The target is a tRNA ligase phosphodiesterase domain protein. The site on it is a helical surface together with the loops beside it, and the binder is a 69-residue minibinder that meets this site with two helices and a long tail.

Target sequence: MNYQYFGLFLDEPTRNKLMQVIIGNPIICNLVFQRGSTIYLDHCTLLHKNQHEEKMANDLQYRIDGNFRLIVNKIGISEKAIAFGVELGDQYLPCANAKPHITICTINKGKPVDSNGIATWIPIPEFSIYCHLKVV

Starting binder: QDEESIEKLRKLIKKFQAIFIKMMRNNGSGDDDKEKSQKEMEKLLKEIIKMMKENGFKIPPPSKAAEHD

Folding the sequences together gives this model.
């Protein structure tokens, strides 16, 4: 199968709920909406082609357009990126990342891939969102 | 960016935050108060996002997920 990645994608109402959480926290809001920040709030990657997990890719392809739950329970911060940390709410949905996340923004000329390097995670009151699995 | 526009944006954000914090503290409040607060926050959010875009923040629409992550 030819693909770039499989991800769980936010619809606009879900993206707005995440934006409310960001704006509602003055510390996070100021970090996210600093000069030079680029906002994403787009998806949670499950599998990128560079991870070379062909059995997982075959499994995920049969789940395209499925609706899956993510538990949002932390915010991660680095010099280059800020992200929600999540847990998969469906025990049979595979994920190739040890730290699944939804990039909130990039800062300091960062790129979304920089979210994979976040080491500092702050717990937040958890909540669930529902996302659609798509392939790119 | 226009300093007047940025100050209006800050005021909207502070108003949103006050409602948000009140809702988190009053999580057991009556349904009518929650519904009014949620509707006001949704109204404020739309205006805040509009003004952020007008002030140069890059908030693209939900992507086709090409280069993200």
């Amino acid at each position: 199968m030819n693909y770039q990645y499989f991800g769980l994608f936010l619809d606009e109402p879900t993206r707005n709920k995440l934006m409310q959480v960001i704006i509602g926290n003055p510390i996070i809001c100021n970090l996210v909406f600093q000069r030079g920040s680029t906002i994403y709030l787009d998806h949670c990657t499950l599998l990128h082609k560079n991870q070379h997990e062909e059995k997982m890719a075959n499994d995920l392809q049969y789940r395209i357009d499925g609706n899956f739950r993510l538990i949002v329970n932390k915010i991660g911060i680095s010099e280059k990126a800020i992200a929600f940390g999540v847990e998969l709410g469906d025990q049979y949905l595979p994920c190739a990342n040890a730290k699944p996340h939804i990039t909130i923004c990039t800062i300091n000329k960062g790129k979304p891939v920089d979210s994979n390097g976040i080491a500092t995670w702050i717990p937040i009151p958890e909540f669930s969102i529902y996302c659609h699995l798509k392939v790119v | 960016q226009d300093e007047e526009s940025i100050e209006k944006l800050r005021k909207l954000i502070k108003k949103f935050q006050a409602i948000f914090i009140k809702m988190m503290r009053n999580n057991g409040s009556g349904d009518d108060d929650k519904e009014k607060s949620q509707k006001e926050m949704e109204k404020l959010l739309k205006e805040i996002i509009k003004m952020m875009k007008e002030n140069g923040f890059k908030i693209p629409p939900p992507s086709k997920a090409a280069e993200h992550d």

At the start, the binder's first helix lays Phe16, Gln17 and Phe20 against the target around Ile23 and Gly24. Its second helix contributes Leu45 and Met52, and its tail runs along the target loop from Phe33 to Asp42. All structures and binding effects described here, however plausible, are computed predictions rather than measurements. Each mutant is made from the best design so far, the incumbent, and compared with it.

In the event of L45I, affinity for the target is predicted to fall sharply. On the second helix, the binder's Leu45 rests against target Asn16, Met19 and Gln20. Isoleucine trades Asn16 for target Ile23, which the binder's Met52 now also reaches. The two side chains are the same size, so the cost probably lies in shape and fit.

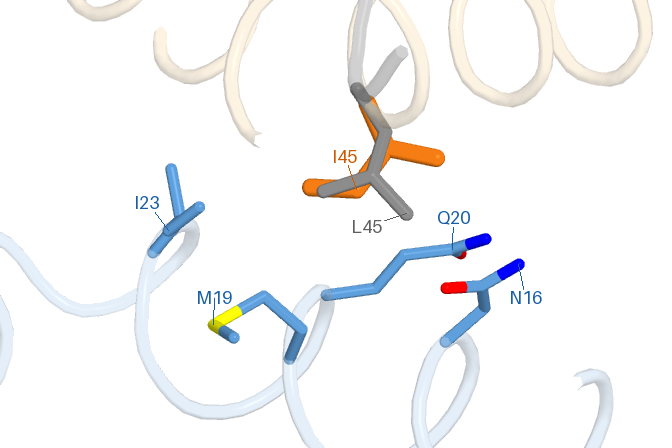
L45I, with the old side chain in gray, the new one in orange, and target Asn16, Met19, Gln20 and Ile23 in blue. The close-ups each come from a single predicted structure, whose polar contacts are dashed; only those that persist from model to model count as bonds in the text.

The modelled grip of the R10K and E42V double mutant loosens greatly. The binder's Arg10, on the first helix, has no lasting contact with the target, and its Glu42, on the second, only grazes target Gln20. The mutant cannot be placed reliably on the target. Such sparse contacts do not explain the loss, and neither mutation can be blamed alone.

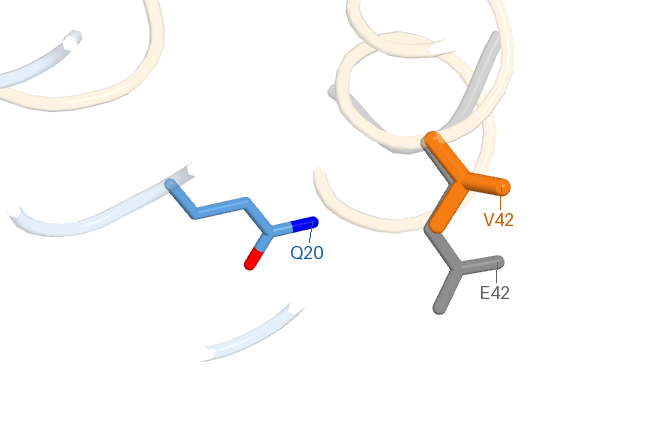
E42V beside target Gln20.

With F57V and E67Y, both in the tail, the predicted association seems to hold. Valine keeps Phe57's contact with target Phe33 and adds target Ile39, while tyrosine gives up Glu67's faint touch on target Pro112. Elsewhere the binder gains contacts with target Ile23 and Cys29 and a backbone hydrogen bond to target Ser37, but its Leu45 leaves target Gln20. New contacts need not add up to a gain, and the incumbent stays.

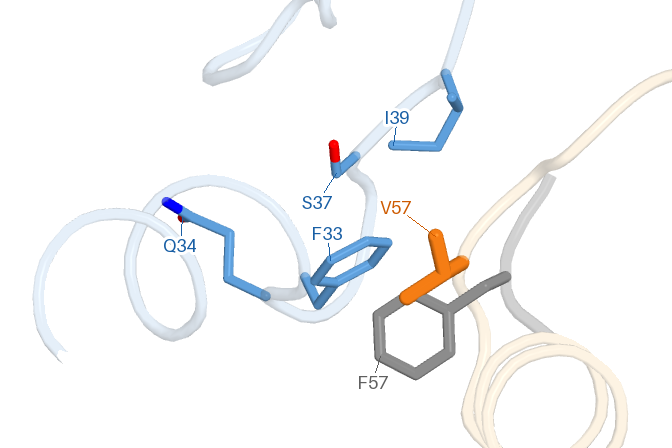
F57V with target Phe33, Gln34, Ser37 and Ile39.

Q17I is expected to leave the design a far weaker binder. On the first helix, the binder's Gln17 hydrogen-bonds to the backbone of target Ile23 and lies against target Gly24 and Pro26. An isoleucine side chain cannot make that bond, and the mutant finds no convincing position. The bond may help to hold the helix in register.

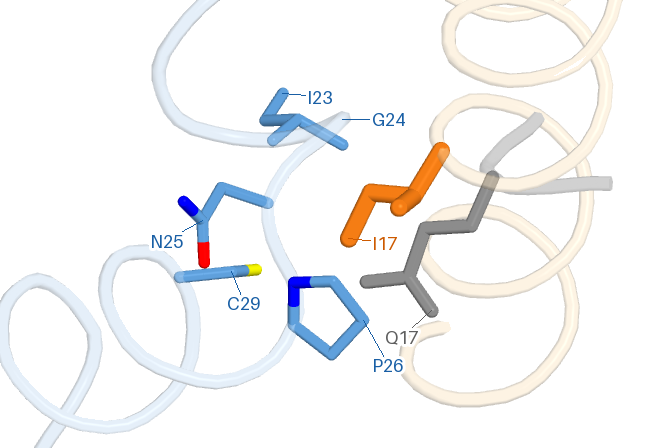
Q17I laid onto the earlier design's pose, near target Ile23, Gly24 and Pro26.

The computed affinity of the E42V and P60L mutant, set against the incumbent, comes out ahead. The binder's Val42, like the glutamate before it, only brushes target Gln20. In the tail, Leu60 keeps proline's backbone hydrogen bond to target Arg15, settles against target Thr38 and Tyr40, and adds a backbone hydrogen bond with target Ile39. Unlike proline, leucine has a backbone NH to donate, which offers a plausible explanation, although P60L is not tested alone. Both mutations pass into the new incumbent.

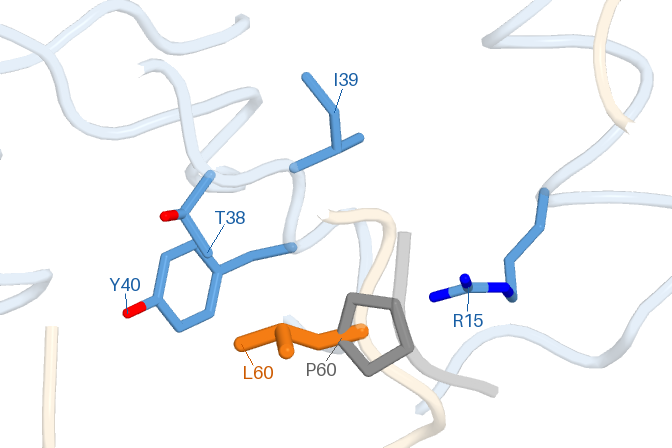
P60L among target Arg15, Thr38, Ile39 and Tyr40.

After K14R, predicted affinity stays about where it is. Neither lysine nor arginine at this position on the first helix engages the target steadily, and the positive charge is conserved. The mutation is not kept.

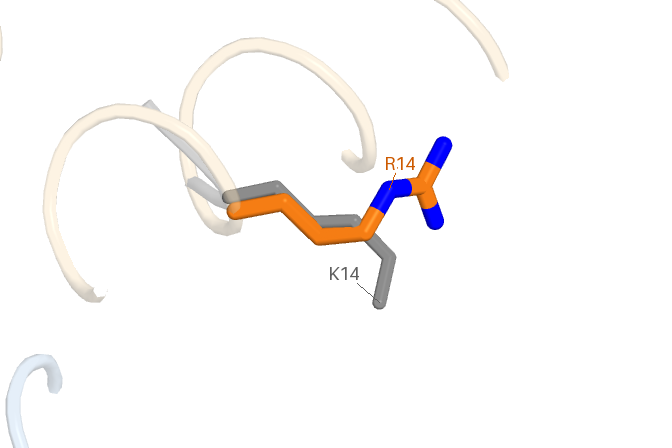
K14R, with no target residue near enough to draw.

The grip of the I48Y and K58L mutant is predicted to loosen severely. The binder's Ile48, on the second helix, touches target Ile23, while its Lys58, in the tail, lies against target Thr38 and pairs backbones with target Ile39. No dependable arrangement emerges for the mutant. Tyrosine may be too bulky, or leucine may suit the tail poorly, but the two effects cannot be separated.

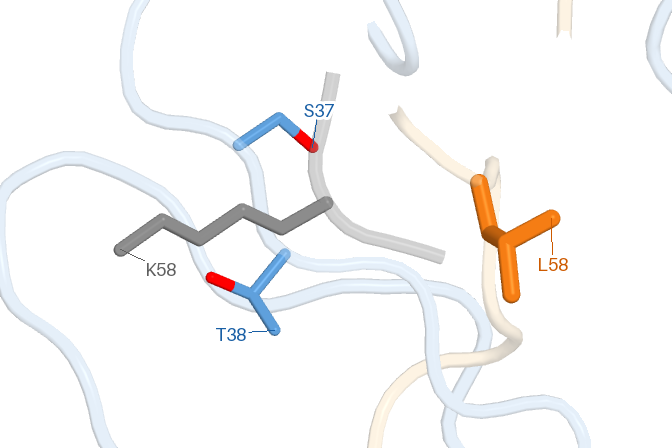
K58L laid onto the earlier design's pose, beside target Ser37 and Thr38.

With F16L and L45W, the modelled association deteriorates badly. The binder's Phe16 covers target Gln20, Ile23 and Gly24, and its Leu45 covers the adjoining patch at target Asn16, Met19 and Gln20. Shrinking one side chain while enlarging the other leaves the binder's placement uncertain. Either change could spoil the fit against the target helix.

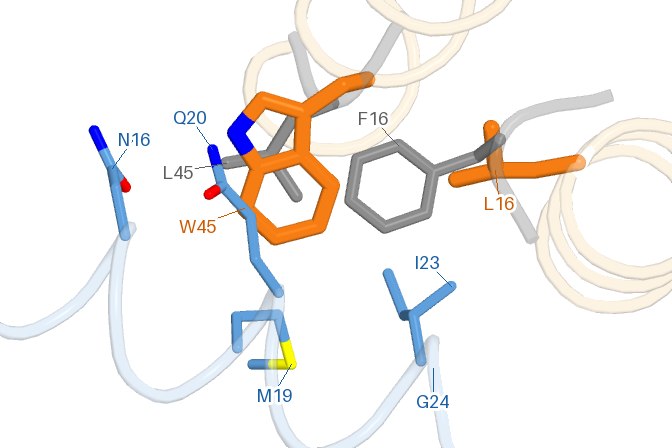
L45W and F16L with target Asn16, Met19, Gln20, Ile23 and Gly24.

F57Y leaves the design, by prediction, about as good a binder as before. The binder's aromatic ring still meets target Phe33, and the added hydroxyl hydrogen-bonds to that residue's backbone. The new bond may only repay the cost of taking the hydroxyl out of water. The incumbent keeps Phe57.

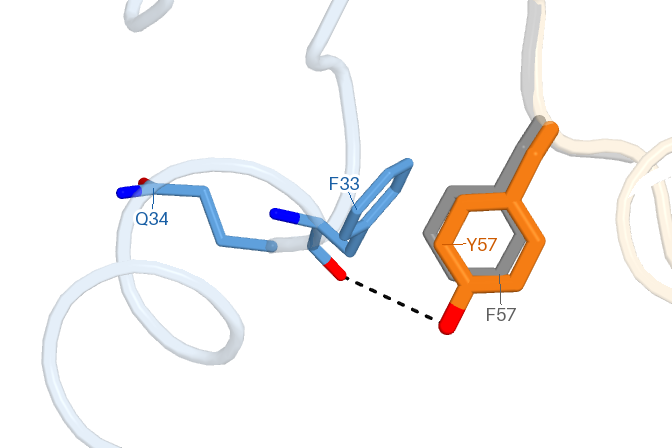
F57Y next to target Phe33 and Gln34.

The predicted affinity of the Q17I and D69Q mutant comes out far behind the incumbent's. At the tip of the incumbent's tail, Asp69 hydrogen-bonds to target His43 and Thr45 and touches target Pro112. The mutant lacks both that charge and the amide of the binder's Gln17, and has no trustworthy placement. Since Q17I was very damaging alone, this says little about D69Q.

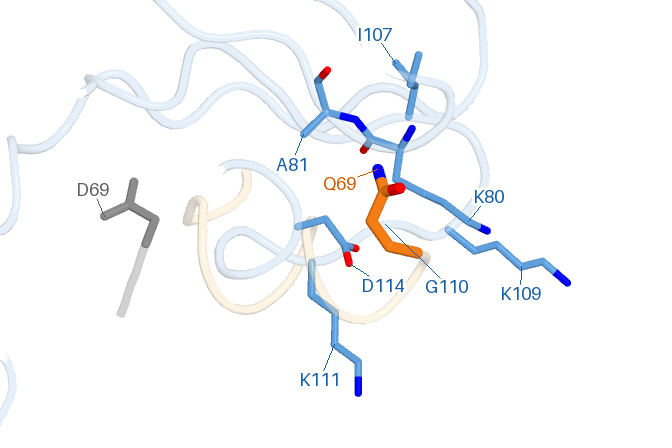
D69Q laid onto the earlier design's pose, with target residues including Lys80, Lys109, Lys111 and Asp114.

In the event of E67D, affinity is expected to stay put. The binder's Glu67 skims target Pro112, and the shorter aspartate skims target Tyr5, His43 and Pro112. The charge is unchanged and the contacts remain marginal, as is consistent with a minor role for this tail position. The incumbent stands.

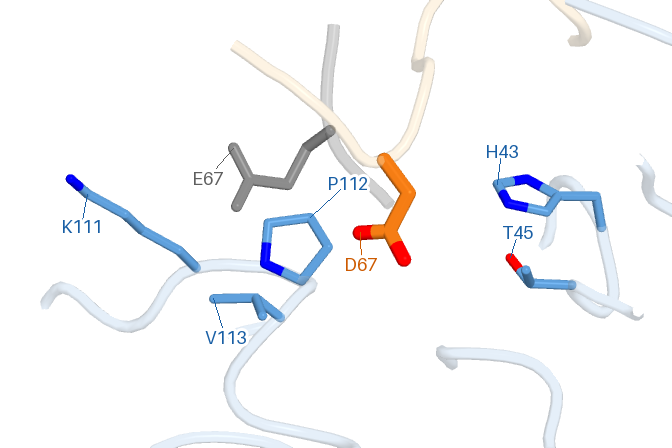
E67D near target His43, Thr45 and Pro112.

The computed grip of the L45D mutant slackens drastically. The binder's Leu45 offers a nonpolar surface to target Asn16, Met19 and Gln20, and with aspartate no well-defined complex is found. Burying a carboxylate beside a methionine would strip it of water without supplying a countercharge, which is a likely reason.

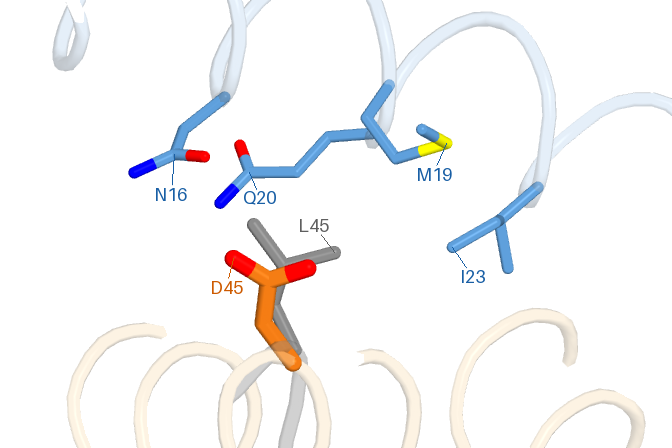
L45D with target Asn16, Met19, Gln20 and Ile23.

With F20A, the predicted association worsens greatly. On the first helix, the binder's Phe20 lies over target Val21 and Gly24. Glycine has no side chain, so a broad ring can come close to the target's backbone there. Alanine presumably leaves that surface uncovered, and the mutant cannot be positioned with confidence.

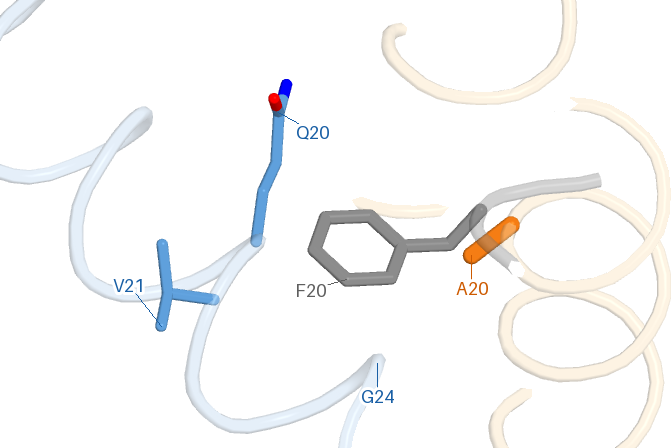
F20A with target Gln20, Val21 and Gly24.

L45V is predicted to leave the design a stronger binder. Valine keeps the contacts with target Asn16, Met19 and Gln20 and adds target Ile23. The binder's Phe20 now reaches target Gln20 and its Val42 gains a backbone hydrogen bond to target Asn16, though its Gln17 loses touch with target Pro26. A smaller nonpolar side chain may let the helices sit closer. Isoleucine also reached target Ile23, but it is larger, lost Asn16, and was tried in an earlier background. This mutant becomes the incumbent.

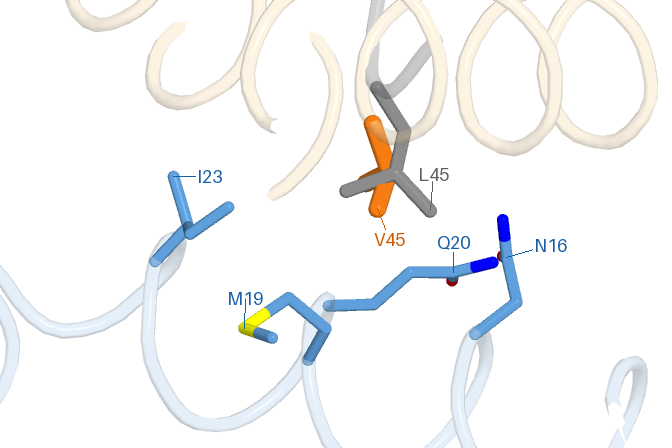
L45V with target Asn16, Met19, Gln20 and Ile23.

The modelled affinity of the R10K mutant, set against this incumbent, comes out even. Neither side chain makes a persistent contact with the target, and the mutation is not kept. R10K and E42V are thus tolerated together here, so their earlier large loss seems to depend on the rest of the binder.

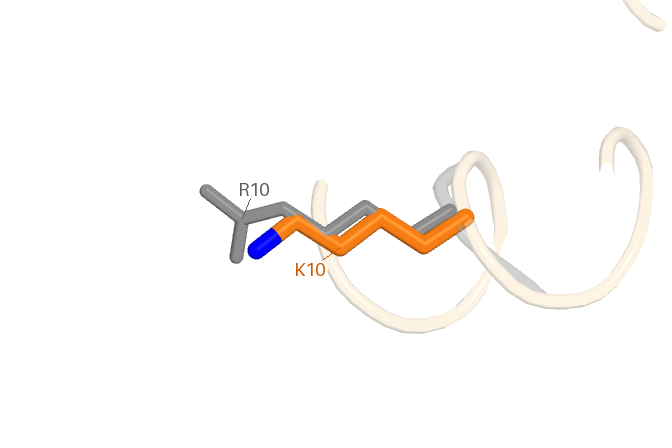
R10K, with no target residue within drawing range.

When K14R is made in this incumbent, predicted affinity again stays level. The binder's position 14 still has no steady partner on the target with either side chain, and lysine remains.

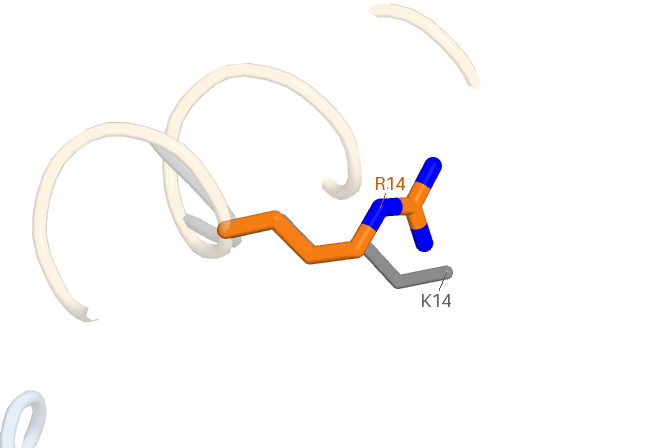
K14R, with no target residue close enough to appear.

Q17I, made in this incumbent, leaves a much weaker binder in the prediction. The binder's Gln17 still touches target Gly24 and hydrogen-bonds to the backbone of target Ile23, and isoleucine again gives no reliable complex. The contact with target Pro26 is already gone, which points further toward the hydrogen bond as what matters.

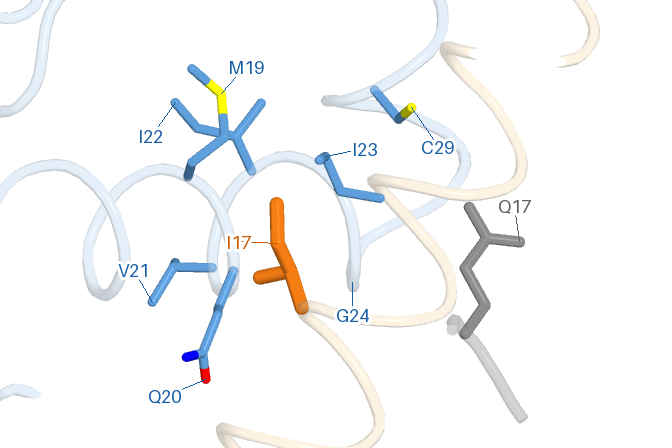
Q17I laid onto the earlier design's pose, with target residues including Gln20, Ile23, Gly24 and Cys29.

The best design overall carries E42V, L45V and P60L. It is predicted to bind better than the starting design, and its interface is modelled with confidence.

Final binder: QDEESIEKLRKLIKKFQAIFIKMMRNNGSGDDDKEKSQKEMVKLVKEIIKMMKENGFKILPPSKAAEHD

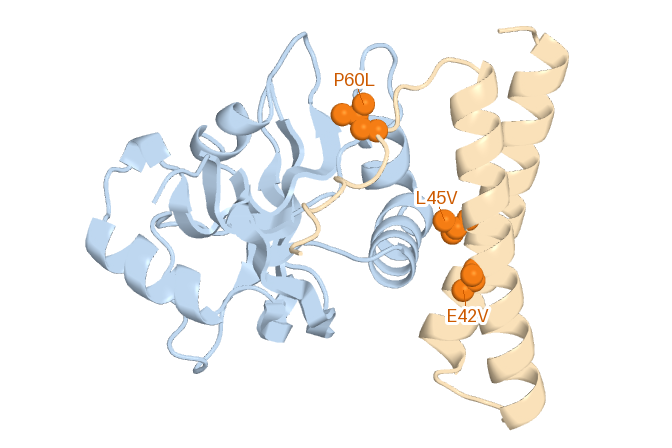
The final complex, with the target in pale blue, the binder in pale orange, and the side chains from E42V, L45V and P60L as orange spheres.

For this target, the predictions favor a first helix with aromatic rings at binder positions 16 and 20, covering the surface around target Gly24, and glutamine at 17 to bond with the backbone of target Ile23. The evidence is direct for Gln17 and Phe20, whereas Phe16 was changed only in a pair. On the second helix they favor a small nonpolar side chain at 45, with valine the best of those tried. The binder's Ile48, Ile49 and Met52 extend that nonpolar face over target Ile23, Met19 and Phe33.

In the tail, the predictions favor a backbone that pairs with target Ile39 through binder positions 58 and 60, with Leu60 lying against target Thr38 and Tyr40. That leucine's benefit is seen only together with the binder's Val42. Binder position 57 meets target Phe33 as phenylalanine, tyrosine or, in a double mutant, valine, and conservative mutations at 10, 14 and 67 gain nothing on their own.

The predictions argue against removing the hydrogen-bonding side chain at binder position 17, cutting away the ring at 20, or putting aspartate at 45, where isoleucine also fares badly in the starting background. They likewise disfavor F16L with L45W and I48Y with K58L, without showing which member of each pair does the harm.